# Side-chain changes in a nanobody designed against an Imm8 family immunity protein

The starting design was a 121-residue nanobody (VHH) directed at an Imm8 family immunity protein from the Sinorhizobium/Ensifer group, possibly a single domain of it. All structures and binding outcomes described here were computed, not measured.

Target sequence: MKASYHGYRILDHDKQGAGWQPDDPEDFEFSIDFYAGSGCGADAFAAEVCSPRRFLKKHATSLCSPQGVLIMPSFDLVALNNFLRELCEGTEAQTWDALALKLNATGRWEFAHRT

Starting nanobody: QVQLVESGGGLVQAGGSLRLSCAASGFGDRIVITHWYRQAPGKEREWVAAIDNRGGTTHYADSVKGRFTISRDNAKNTVYLQMNSLKPEDTAVYYCNVLIFDPDGLGIDYWGQGTQVTVSA

The two are predicted to dock like this:
């Protein structure tokens, strides 16, 4: 089976307004859930979206192994949506749980604790 | 114009049951997920249960598993929360939330006004 992609939601309260954009399109971060499922259902997968400059500010002083971080060189929600669609629709497995665990590498699956 | 209306709250003794309703209008087929949340006085709002639009998958917070059941009536475009074995700690305002996605993939949440549930000892 393949994942269906339904969309994403910006979680930061102050960044949810229609037409929100960062002050600097090359220095930003925000949190999302993206939604994928088998058929009509949808599970949430949590990710952080950062510019390269913002990512370096957060991690410049220590060794890190970040999970669920999407690097976006310049702020572009169309590119974000297209990336998420291609990621989800390009992911395949025999069961939903196996498929969701593959997506968990990119965004933390809301039910990953149950494995 | 879209609208969510919760109903079915009230006062009940511990061990009792209530059934909450969330009636949705104006959304057409666009609702992807319906959630129930609750907020007790002085606490942050907490997630309770979810059901997908086609009545397939249901999910519950650990604190309500086995006691609460979320369900959907597609003909009425209404989601229900059957609450059994109620405890005083279930006392809260219960909110319905629906999630839709615009054509550009961006999610939009809609909230109802809430319905009060009070469970007396």
């Amino acid at each position: 089976m393949k994942a269906s992609y339904h969309g994403y939601r910006i979680l930061d309260h102050d960044k949810q307004g229609a037409g929100w954009q960062p002050d600097d399109p090359e220095d930003f971060e925000f949190s999302i859930d993206f939604y994928a499922g088998s058929g009509c259902g949808a599970d949430a997968f949590a990710a952080e979206v950062c510019s390269p400059r913002r990512f370096l500010k957060k991690h410049a002083t220590s060794l890190c192994s970040p999970q669920g971080v999407l690097i976006m060189p310049s702020f572009d929600l169309v590119a974000l949506n297209n990336f998420l669609r291609e990621l989800c629709e390009g992911t395949e497995a025999q069961t939903w749980d196996a498929l969701a665990l593959k997506l968990n590498a990119t965004g933390r699956w809301e039910f990953a604790h149950r494995t | 114009q879209v609208q969510l209306v919760e109903s079915g709250g009230g006062l009940v003794q511990a061990g009792g049951s209530l059934r909450l309703s969330c009636a949705a209008s104006g959304f057409g087929d666009r609702i992807v997920i319906t959630h129930w949340y609750r907020q007790a006085p002085g606490k942050e709002r907490e997630w309770v249960a979810a059901i997908d639009n086609r009545g397939g998958t249901t999910h519950y917070a650990d604190s309500v598993k086995g006691r609460f059941t979320i369900s959907r009536d597609n003909a009425k475009n209404t989601v229900y929360l059957q609450m059994n074995s109620l405890k005083p700690e279930d006392t809260a305002v219960y909110y319905c939330n629906v999630l839709i996605f615009d054509p550009d993939g961006l999610g939009i949440d809609y909230w109802g006004q809430g319905t009060q549930v009070t469970v007396s000892a």

Numbering runs sequentially along each chain and follows no antibody scheme.

The binder's CDR3 lay along a target strand, where Gly105 and Gly107 made backbone-to-backbone hydrogen bonds with the target's Tyr8. Binder Phe101 packed on target His6, Gly7, Tyr8 and Tyr35, and binder Asp109 formed a salt bridge with target Arg9. From CDR1, Ile33 touched the target's Tyr35 and Ala42. In CDR2, Asp52, Arg54 and His59 rested on the target loop residues Gly41, Cys40 and Phe111, respectively.

Each step changed the binder and was compared with the current lead, the best design up to that point.

## 1. Positions 52 and 54

Changing aspartate 52 to leucine and arginine 54 to valine decreased predicted affinity. The original CDR2 residues had packed on the target's Gly41 and Cys40, whereas the variant had no reliable pose. Two purely hydrophobic side chains may have been a poor match for a loop with backbone groups available for hydrogen bonding.

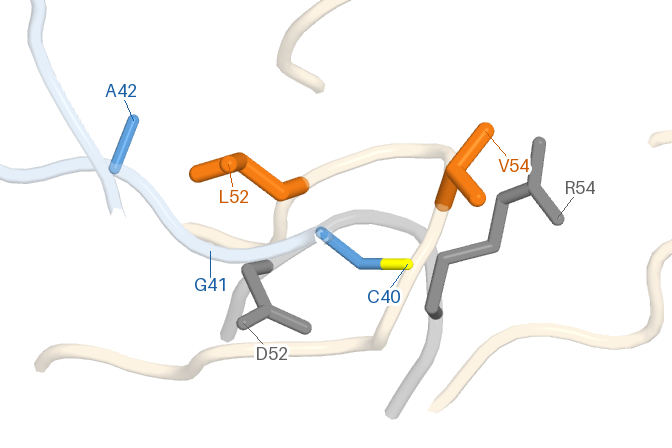
Aspartate 52 to leucine and arginine 54 to valine beside target Cys40, Gly41 and Ala42, with old side chains in gray, new ones in orange and target residues in blue. Here and below, any dashes link polar atoms that lie close in one sampled model; the text counts only contacts that most of the models share.

## 2. Position 99

Leucine 99 to isoleucine came out behind in the prediction. In CDR3, Leu99 had packed against the target's Tyr35, and the variant could not be placed with confidence. Isoleucine is the same size but branches nearer the backbone, so shape probably mattered here as well as hydrophobicity.

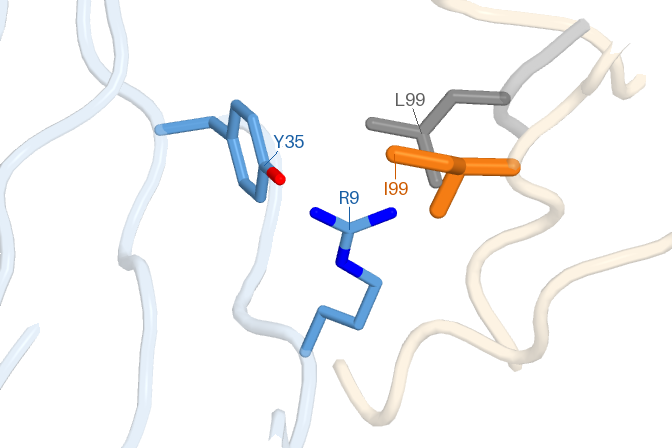
Leucine 99 to isoleucine, shown with target Arg9 and Tyr35.

## 3. Positions 33 and 107

Isoleucine 33 to alanine, together with glycine 107 to alanine, gave a predicted loss. The model settled on no clear binding mode. The first change removed most of a side chain that had covered target Tyr35 and Ala42, and the second added a methyl group where CDR3 paired with target Tyr8. Either could have been responsible.

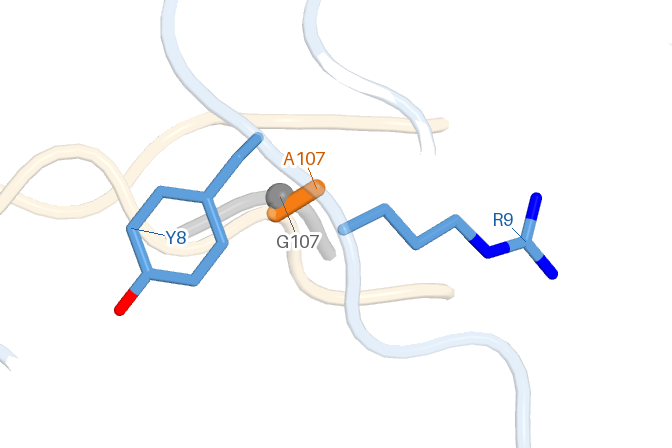
Glycine 107 to alanine next to target Tyr8 and Arg9.

## 4. Positions 52 and 59

With aspartate 52 to threonine and histidine 59 to lysine, predicted affinity increased greatly. Thr52 kept the packing on target Gly41 and added a hydrogen bond to the backbone of target Cys40. Lys59 still lay on the target's Phe111, but its long, positively charged side chain also formed a salt bridge with Glu110 and a hydrogen bond to the Ala42 backbone.

Elsewhere, binder Trp47 packed on target Phe111, binder Thr57 met target Gly41, and binder Tyr60 gained a backbone hydrogen bond to target Arg114. The added polar bonds plausibly seated this side of the nanobody more firmly, though the credit could not be divided. Both changes were carried forward.

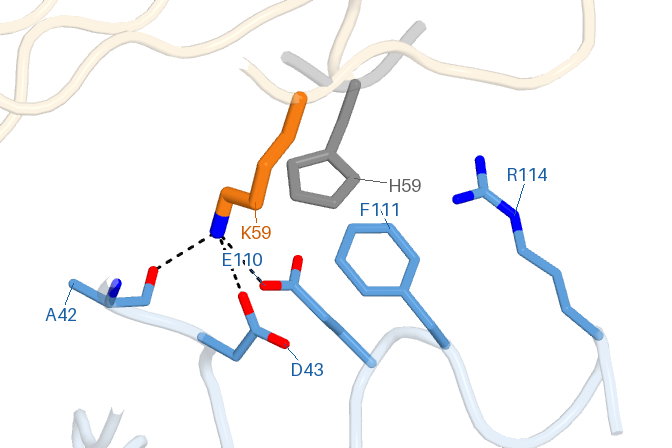
Histidine 59 to lysine among target Ala42, Asp43, Glu110, Phe111 and Arg114.

## 5. Positions 101 and 105

A large predicted loss followed phenylalanine 101 to tyrosine and glycine 105 to phenylalanine. Phe101 had nestled against the target's His6, Gly7, Tyr8 and Tyr35, while Gly105 bonded to the Tyr8 backbone. No trustworthy pose remained. The extra hydroxyl may have crowded the first site, or losing glycine's flexibility may have distorted CDR3.

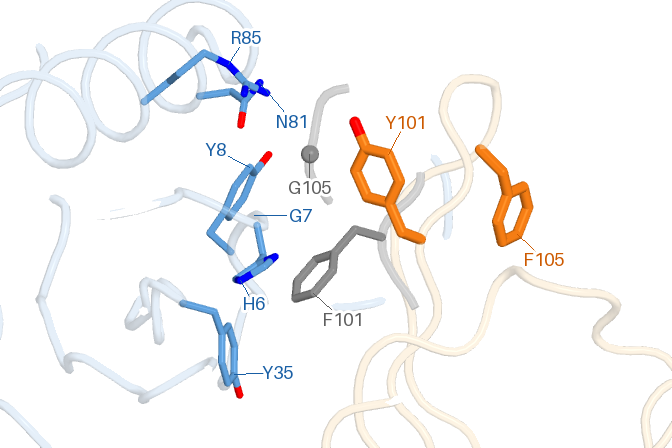
Phenylalanine 101 to tyrosine and glycine 105 to phenylalanine, laid onto the earlier pose near target His6, Tyr8, Tyr35 and Asn81.

## 6. Positions 55 and 109

The variant with glycine 55 to glutamine and aspartate 109 to glutamate came out far behind in the prediction. Its placement was uncertain. Gly55 had only grazed target Cys40, but may have allowed a tight turn in CDR2. Glutamate preserved the charge with which Asp109 paired with target Arg9, although its extra length could have upset the geometry.

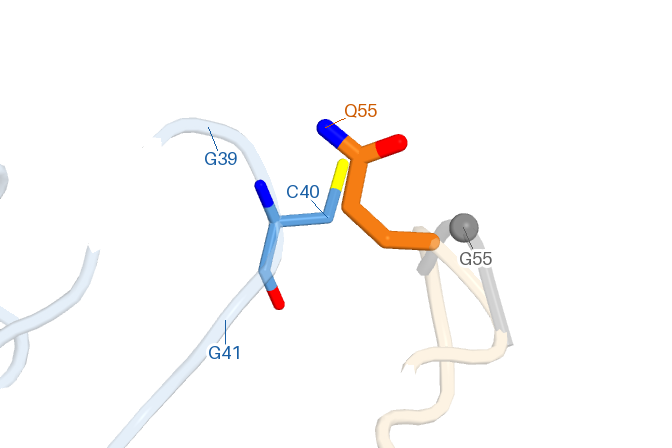
Glycine 55 to glutamine, laid onto the earlier pose beside target Gly39, Cys40 and Gly41.

## 7. Positions 55 and 106

Predicted affinity decreased sharply with glycine 55 to threonine and leucine 106 to tyrosine. Leu106 had packed on the target's Tyr8 and Ile10, and the variant lacked a dependable pose. A rigid ring might not have fitted that hydrophobic patch, and a branched residue in place of Gly55 might have strained CDR2.

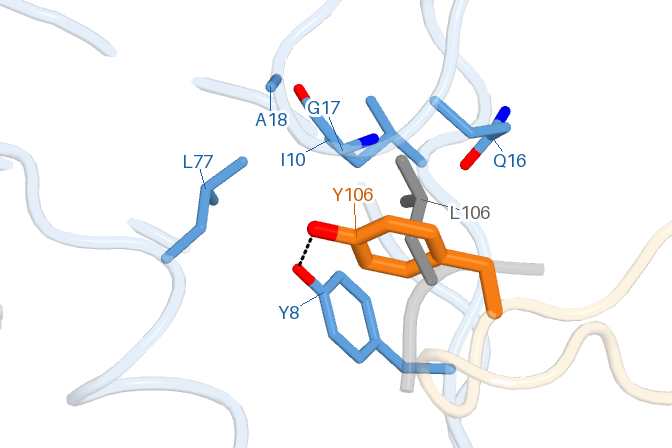
Leucine 106 to tyrosine with target Tyr8, Ile10, Gln16, Gly17 and Ala18.

## 8. Positions 59 and 104

Lysine 59 to tyrosine, paired with aspartate 104 to serine, produced a large predicted loss. The complex could not be modelled convincingly. Uncharged tyrosine could not replace the lysine's salt bridge to target Glu110, which offered a likely explanation. Asp104 had bonded to target Asn81 through backbone, so any effect of serine was harder to interpret.

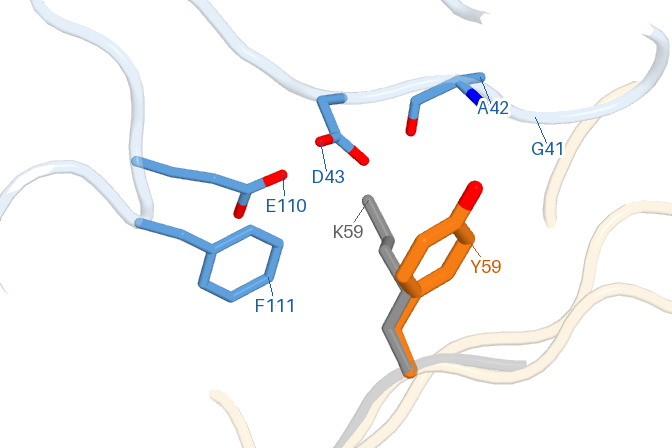
Lysine 59 to tyrosine, laid onto the earlier pose near target Ala42, Glu110 and Phe111.

## 9. Position 106

Leucine 106 to phenylalanine, made alone, came out far behind in the prediction. The leucine's packing on target Tyr8 and Ile10 gave way to an ill-defined pose. Since phenylalanine is also hydrophobic, the likelier problem was its larger, flat ring, lodged between two glycines that paired with the target strand.

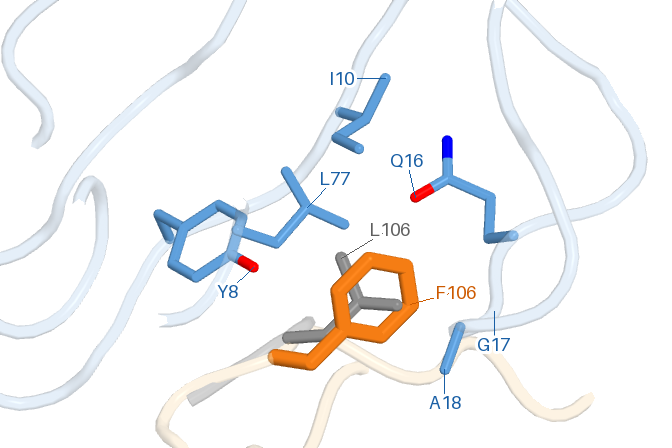
Leucine 106 to phenylalanine with target Tyr8, Ile10, Gln16, Gly17 and Ala18.

## 10. Positions 57 and 104

Threonine 57 to serine and aspartate 104 to glutamate brought a predicted gain. Thr57 had packed on the target's Gly41, and the smaller Ser57 touched Cys40 instead. Glu104 kept both the negative charge and the backbone hydrogen bond to target Asn81. These modest differences did not explain the improvement. The variant became the current lead.

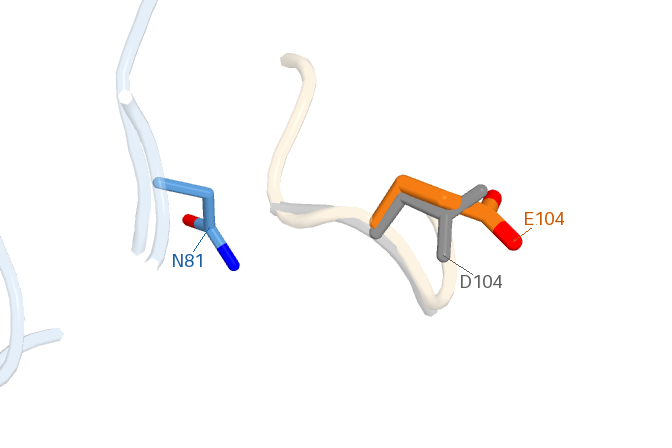
Aspartate 104 to glutamate beside target Asn81.

## 11. Positions 52 and 106

Returning threonine 52 to aspartate while changing leucine 106 to proline greatly decreased predicted affinity. No credible pose emerged. The reversion removed the hydroxyl that could donate a hydrogen bond to the target's Cys40 backbone. Proline offered less reach toward target Tyr8 and Ile10, and may have kinked the paired stretch of CDR3.

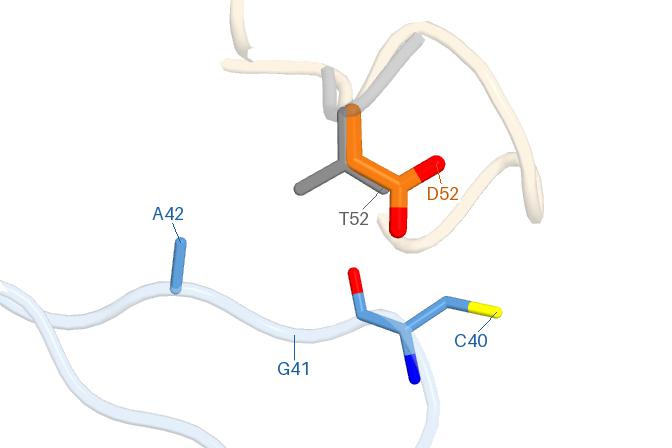
Threonine 52 to aspartate, laid onto the earlier pose at target Cys40, Gly41 and Ala42.

## 12. Positions 31 and 59

Isoleucine 31 to tyrosine with lysine 59 to histidine left predicted affinity about level. In CDR1, Ile31 had made no consistent contact, whereas Tyr31 packed on the target's His6, Cys40 and Ala42 and hydrogen-bonded to the Cys40 backbone. His59 stayed on the target's Phe111 and bonded to Asp43, but gave up the Glu110 salt bridge and the Ala42 hydrogen bond.

Binder Arg54 also gained packing on target Cys40, and Leu99 took over from Asp109 in packing on target Arg9. Benefits and costs may have cancelled, and neither change was kept.

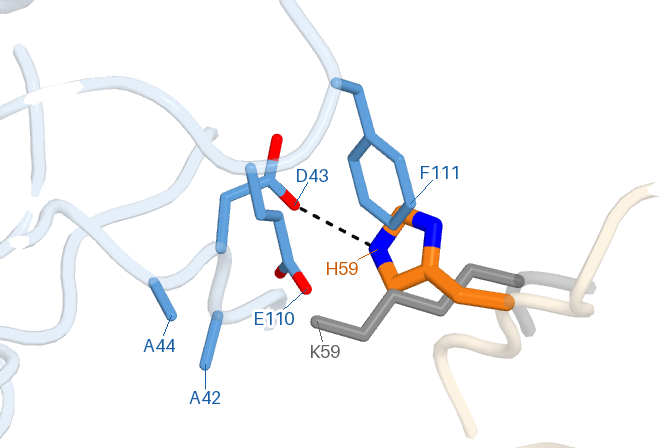
Lysine 59 to histidine among target Ala42, Asp43, Glu110 and Phe111.

## 13. Positions 106 and 107

Leucine 106 to tryptophan and glycine 107 to methionine resulted in a large predicted loss. The variant's position on the target was unresolved. Both changes added considerable bulk where CDR3 had packed on the target's Tyr8 and Ile10 and bonded to the Tyr8 backbone, and may have forced the chains apart.

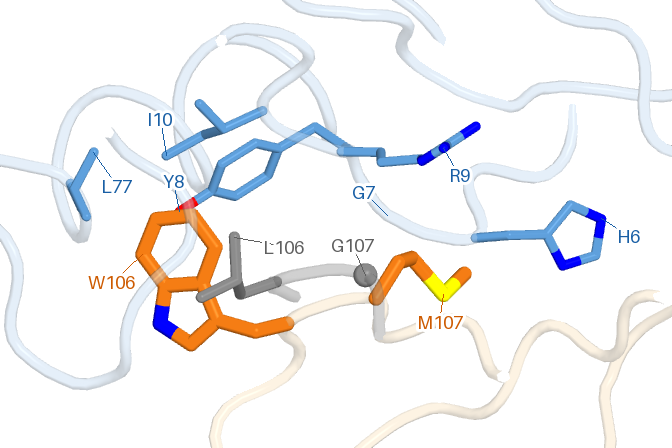
Leucine 106 to tryptophan and glycine 107 to methionine, laid onto the earlier pose along target Tyr8, Arg9 and Ile10.

## 14. Positions 52 and 101

The combination of threonine 52 to isoleucine and phenylalanine 101 to tyrosine fell far behind in the prediction. It could not be positioned reliably. Isoleucine retained threonine's branching but lacked a hydroxyl for the target's Cys40 backbone. Tyrosine, conversely, brought a hydroxyl to the site around target Gly7 and Tyr35, where it may have had no room or partner.

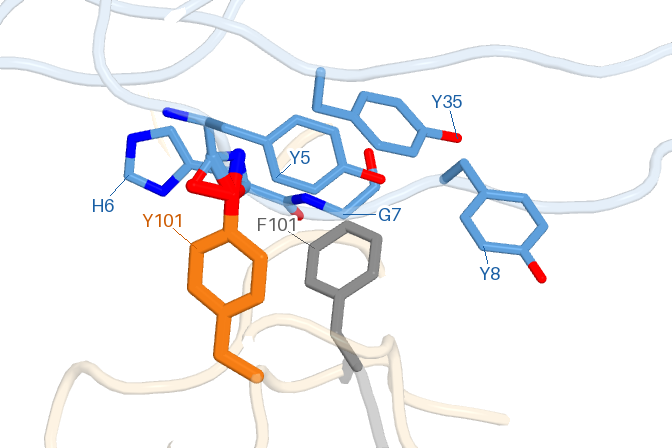
Phenylalanine 101 to tyrosine against target His6, Gly7, Tyr8 and Tyr35.

## 15. Position 31

Isoleucine 31 to tyrosine, on its own, increased predicted affinity. Where isoleucine had made no lasting contact, the longer aromatic side chain packed on the target's His6 and Ala42 and hydrogen-bonded to the Cys40 backbone. Binder Arg54 gained packing on target Cys40. At target Arg9, binder Tyr37 added a hydrogen bond and Leu99 replaced Asp109 in packing.

The change was carried forward. This variant differed from that of step 12 only in keeping Lys59, suggesting that histidine had offset the tyrosine's benefit there.

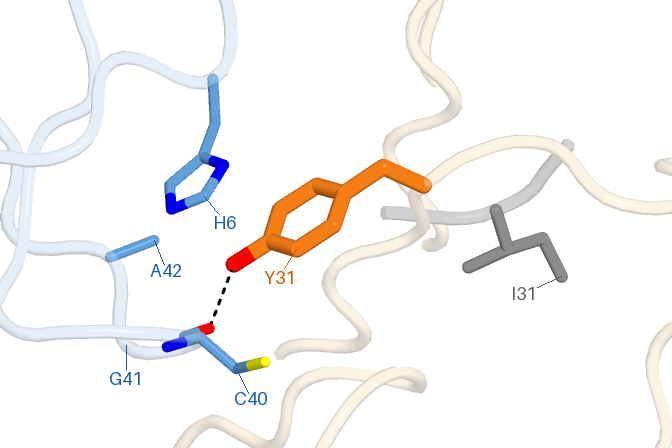
Isoleucine 31 to tyrosine near target His6, Cys40 and Ala42, with the old binder laid onto the new pose.

## 16. Position 57

Serine 57 to phenylalanine made little difference to predicted affinity. By now Ser57 only brushed the target's Cys40 and Gly41. The ring packed on target Gly41, but binder Thr52 lost its hydrogen bond to the Cys40 backbone, possibly an even trade. Serine was retained.

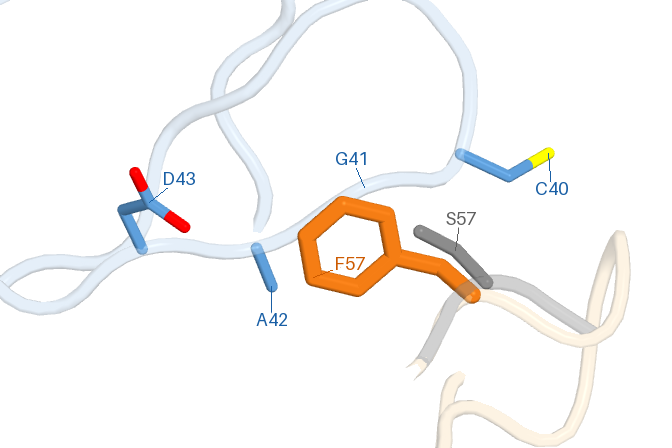
Serine 57 to phenylalanine beside target Cys40, Gly41, Ala42 and Asp43.

## 17. Positions 52 and 107

With threonine 52 to asparagine and glycine 107 to alanine, predicted affinity decreased steeply. Asn52 preserved the hydrogen bond to the target's Cys40 backbone, and Ala107 still paired with target Tyr8 while adding packing on Arg9. Binder Lys59 gained a salt bridge to target Asp43. However, binder Ile33 lost contact with target Ala42, and binder Tyr37 lost its bond to target Arg9. The methyl group may have displaced the arginine, but the contacts did not account for so large a loss.

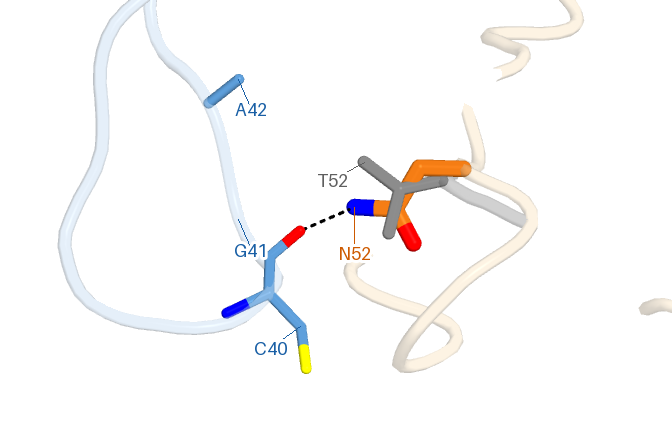
Threonine 52 to asparagine at target Cys40, Gly41 and Ala42.

## 18. Positions 33 and 101

Isoleucine 33 to leucine and phenylalanine 101 to tyrosine gave a large predicted loss. The model found no convincing arrangement. Both original residues had packed on the target's Tyr35, so altered branching at one and an added hydroxyl at the other could each have disturbed a closely fitted cluster.

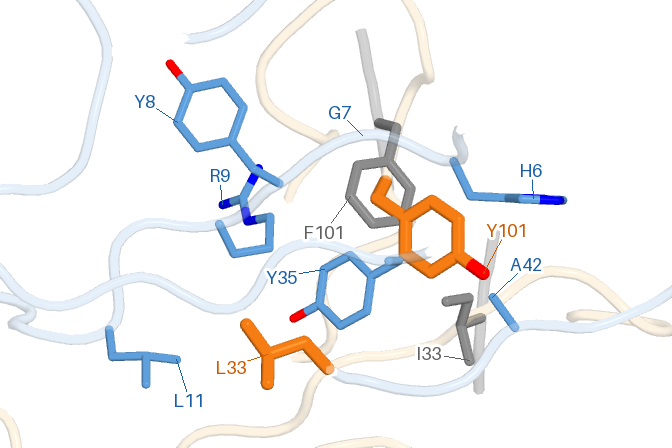
Isoleucine 33 to leucine and phenylalanine 101 to tyrosine around target His6, Tyr8, Tyr35 and Ala42.

## 19. Position 31

After tyrosine 31 to phenylalanine, predicted affinity was essentially unchanged. Phe31 kept the packing on the target's His6 and Ala42 but could not hydrogen-bond to the Cys40 backbone, and the bond from binder Tyr37 to target Arg9 also disappeared. The ring therefore seemed to supply most of the benefit at this position. The current lead kept its tyrosine.

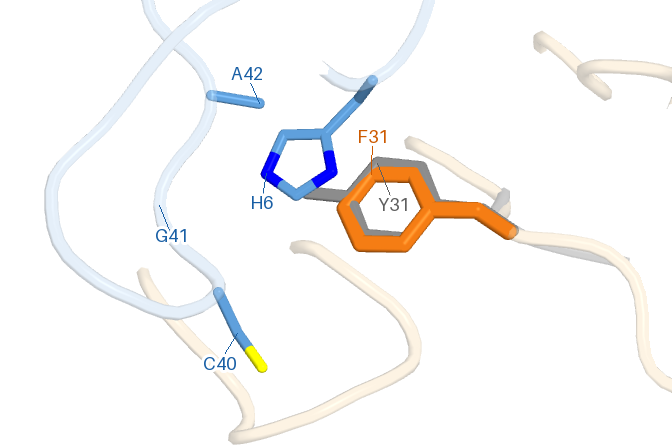
Tyrosine 31 to phenylalanine near target His6, Cys40, Gly41 and Ala42.

## The final design and what the target favors

The best design was that of step 15, which carried Tyr31, Thr52, Ser57, Lys59 and Glu104. It came out far ahead of the starting design in the prediction, with a confidently modelled interface.

Final nanobody: QVQLVESGGGLVQAGGSLRLSCAASGFGDRYVITHWYRQAPGKEREWVAAITNRGGSTKYADSVKGRFTISRDNAKNTVYLQMNSLKPEDTAVYYCNVLIFDPEGLGIDYWGQGTQVTVSA

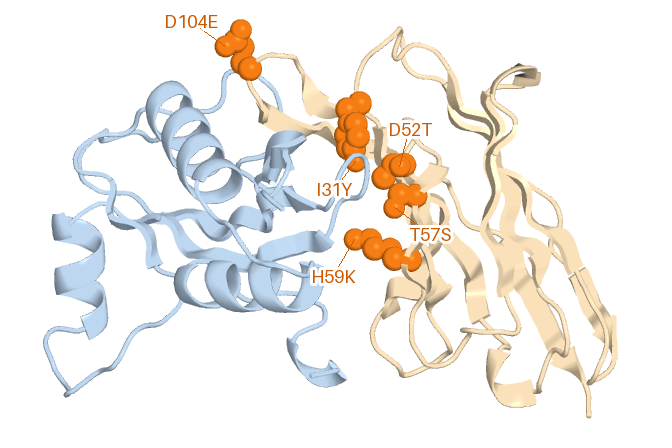
The whole final complex, with the target in pale blue, the binder in pale orange and the side chains that differ from the start as orange spheres.

Along the target's strands, the predictions favored the original close fit. Binder Gly105 and Gly107 paired with target Tyr8, Leu106 covered target Tyr8 and Ile10, and Ile33, Leu99 and Phe101 surrounded target Tyr35. Binder Asp109 supplied a negative charge for target Arg9.

At the target's loops, the predictions favored an aromatic ring at binder position 31, against target His6 and Ala42, with the hydroxyl optional. They also favored pairing a small hydrogen-bond donor, Thr52, for the target's Cys40 backbone with a long cation, Lys59, for its Glu110 and Phe111. The framework extended this face, with Trp47 on target Phe111 and Asp62 in a salt bridge with target Arg114. Binder position 57 accepted either a small or an aromatic side chain.

The clearest things to avoid, according to the predictions, were isoleucine at binder position 99 and phenylalanine at 106, each unfavorable alone. Other replacements of Leu106, Ile33 or Thr52, tyrosine at 101, and side chains added at glycines 55, 105 or 107 also accompanied predicted losses, but only in pairs of changes, so their individual costs remained uncertain.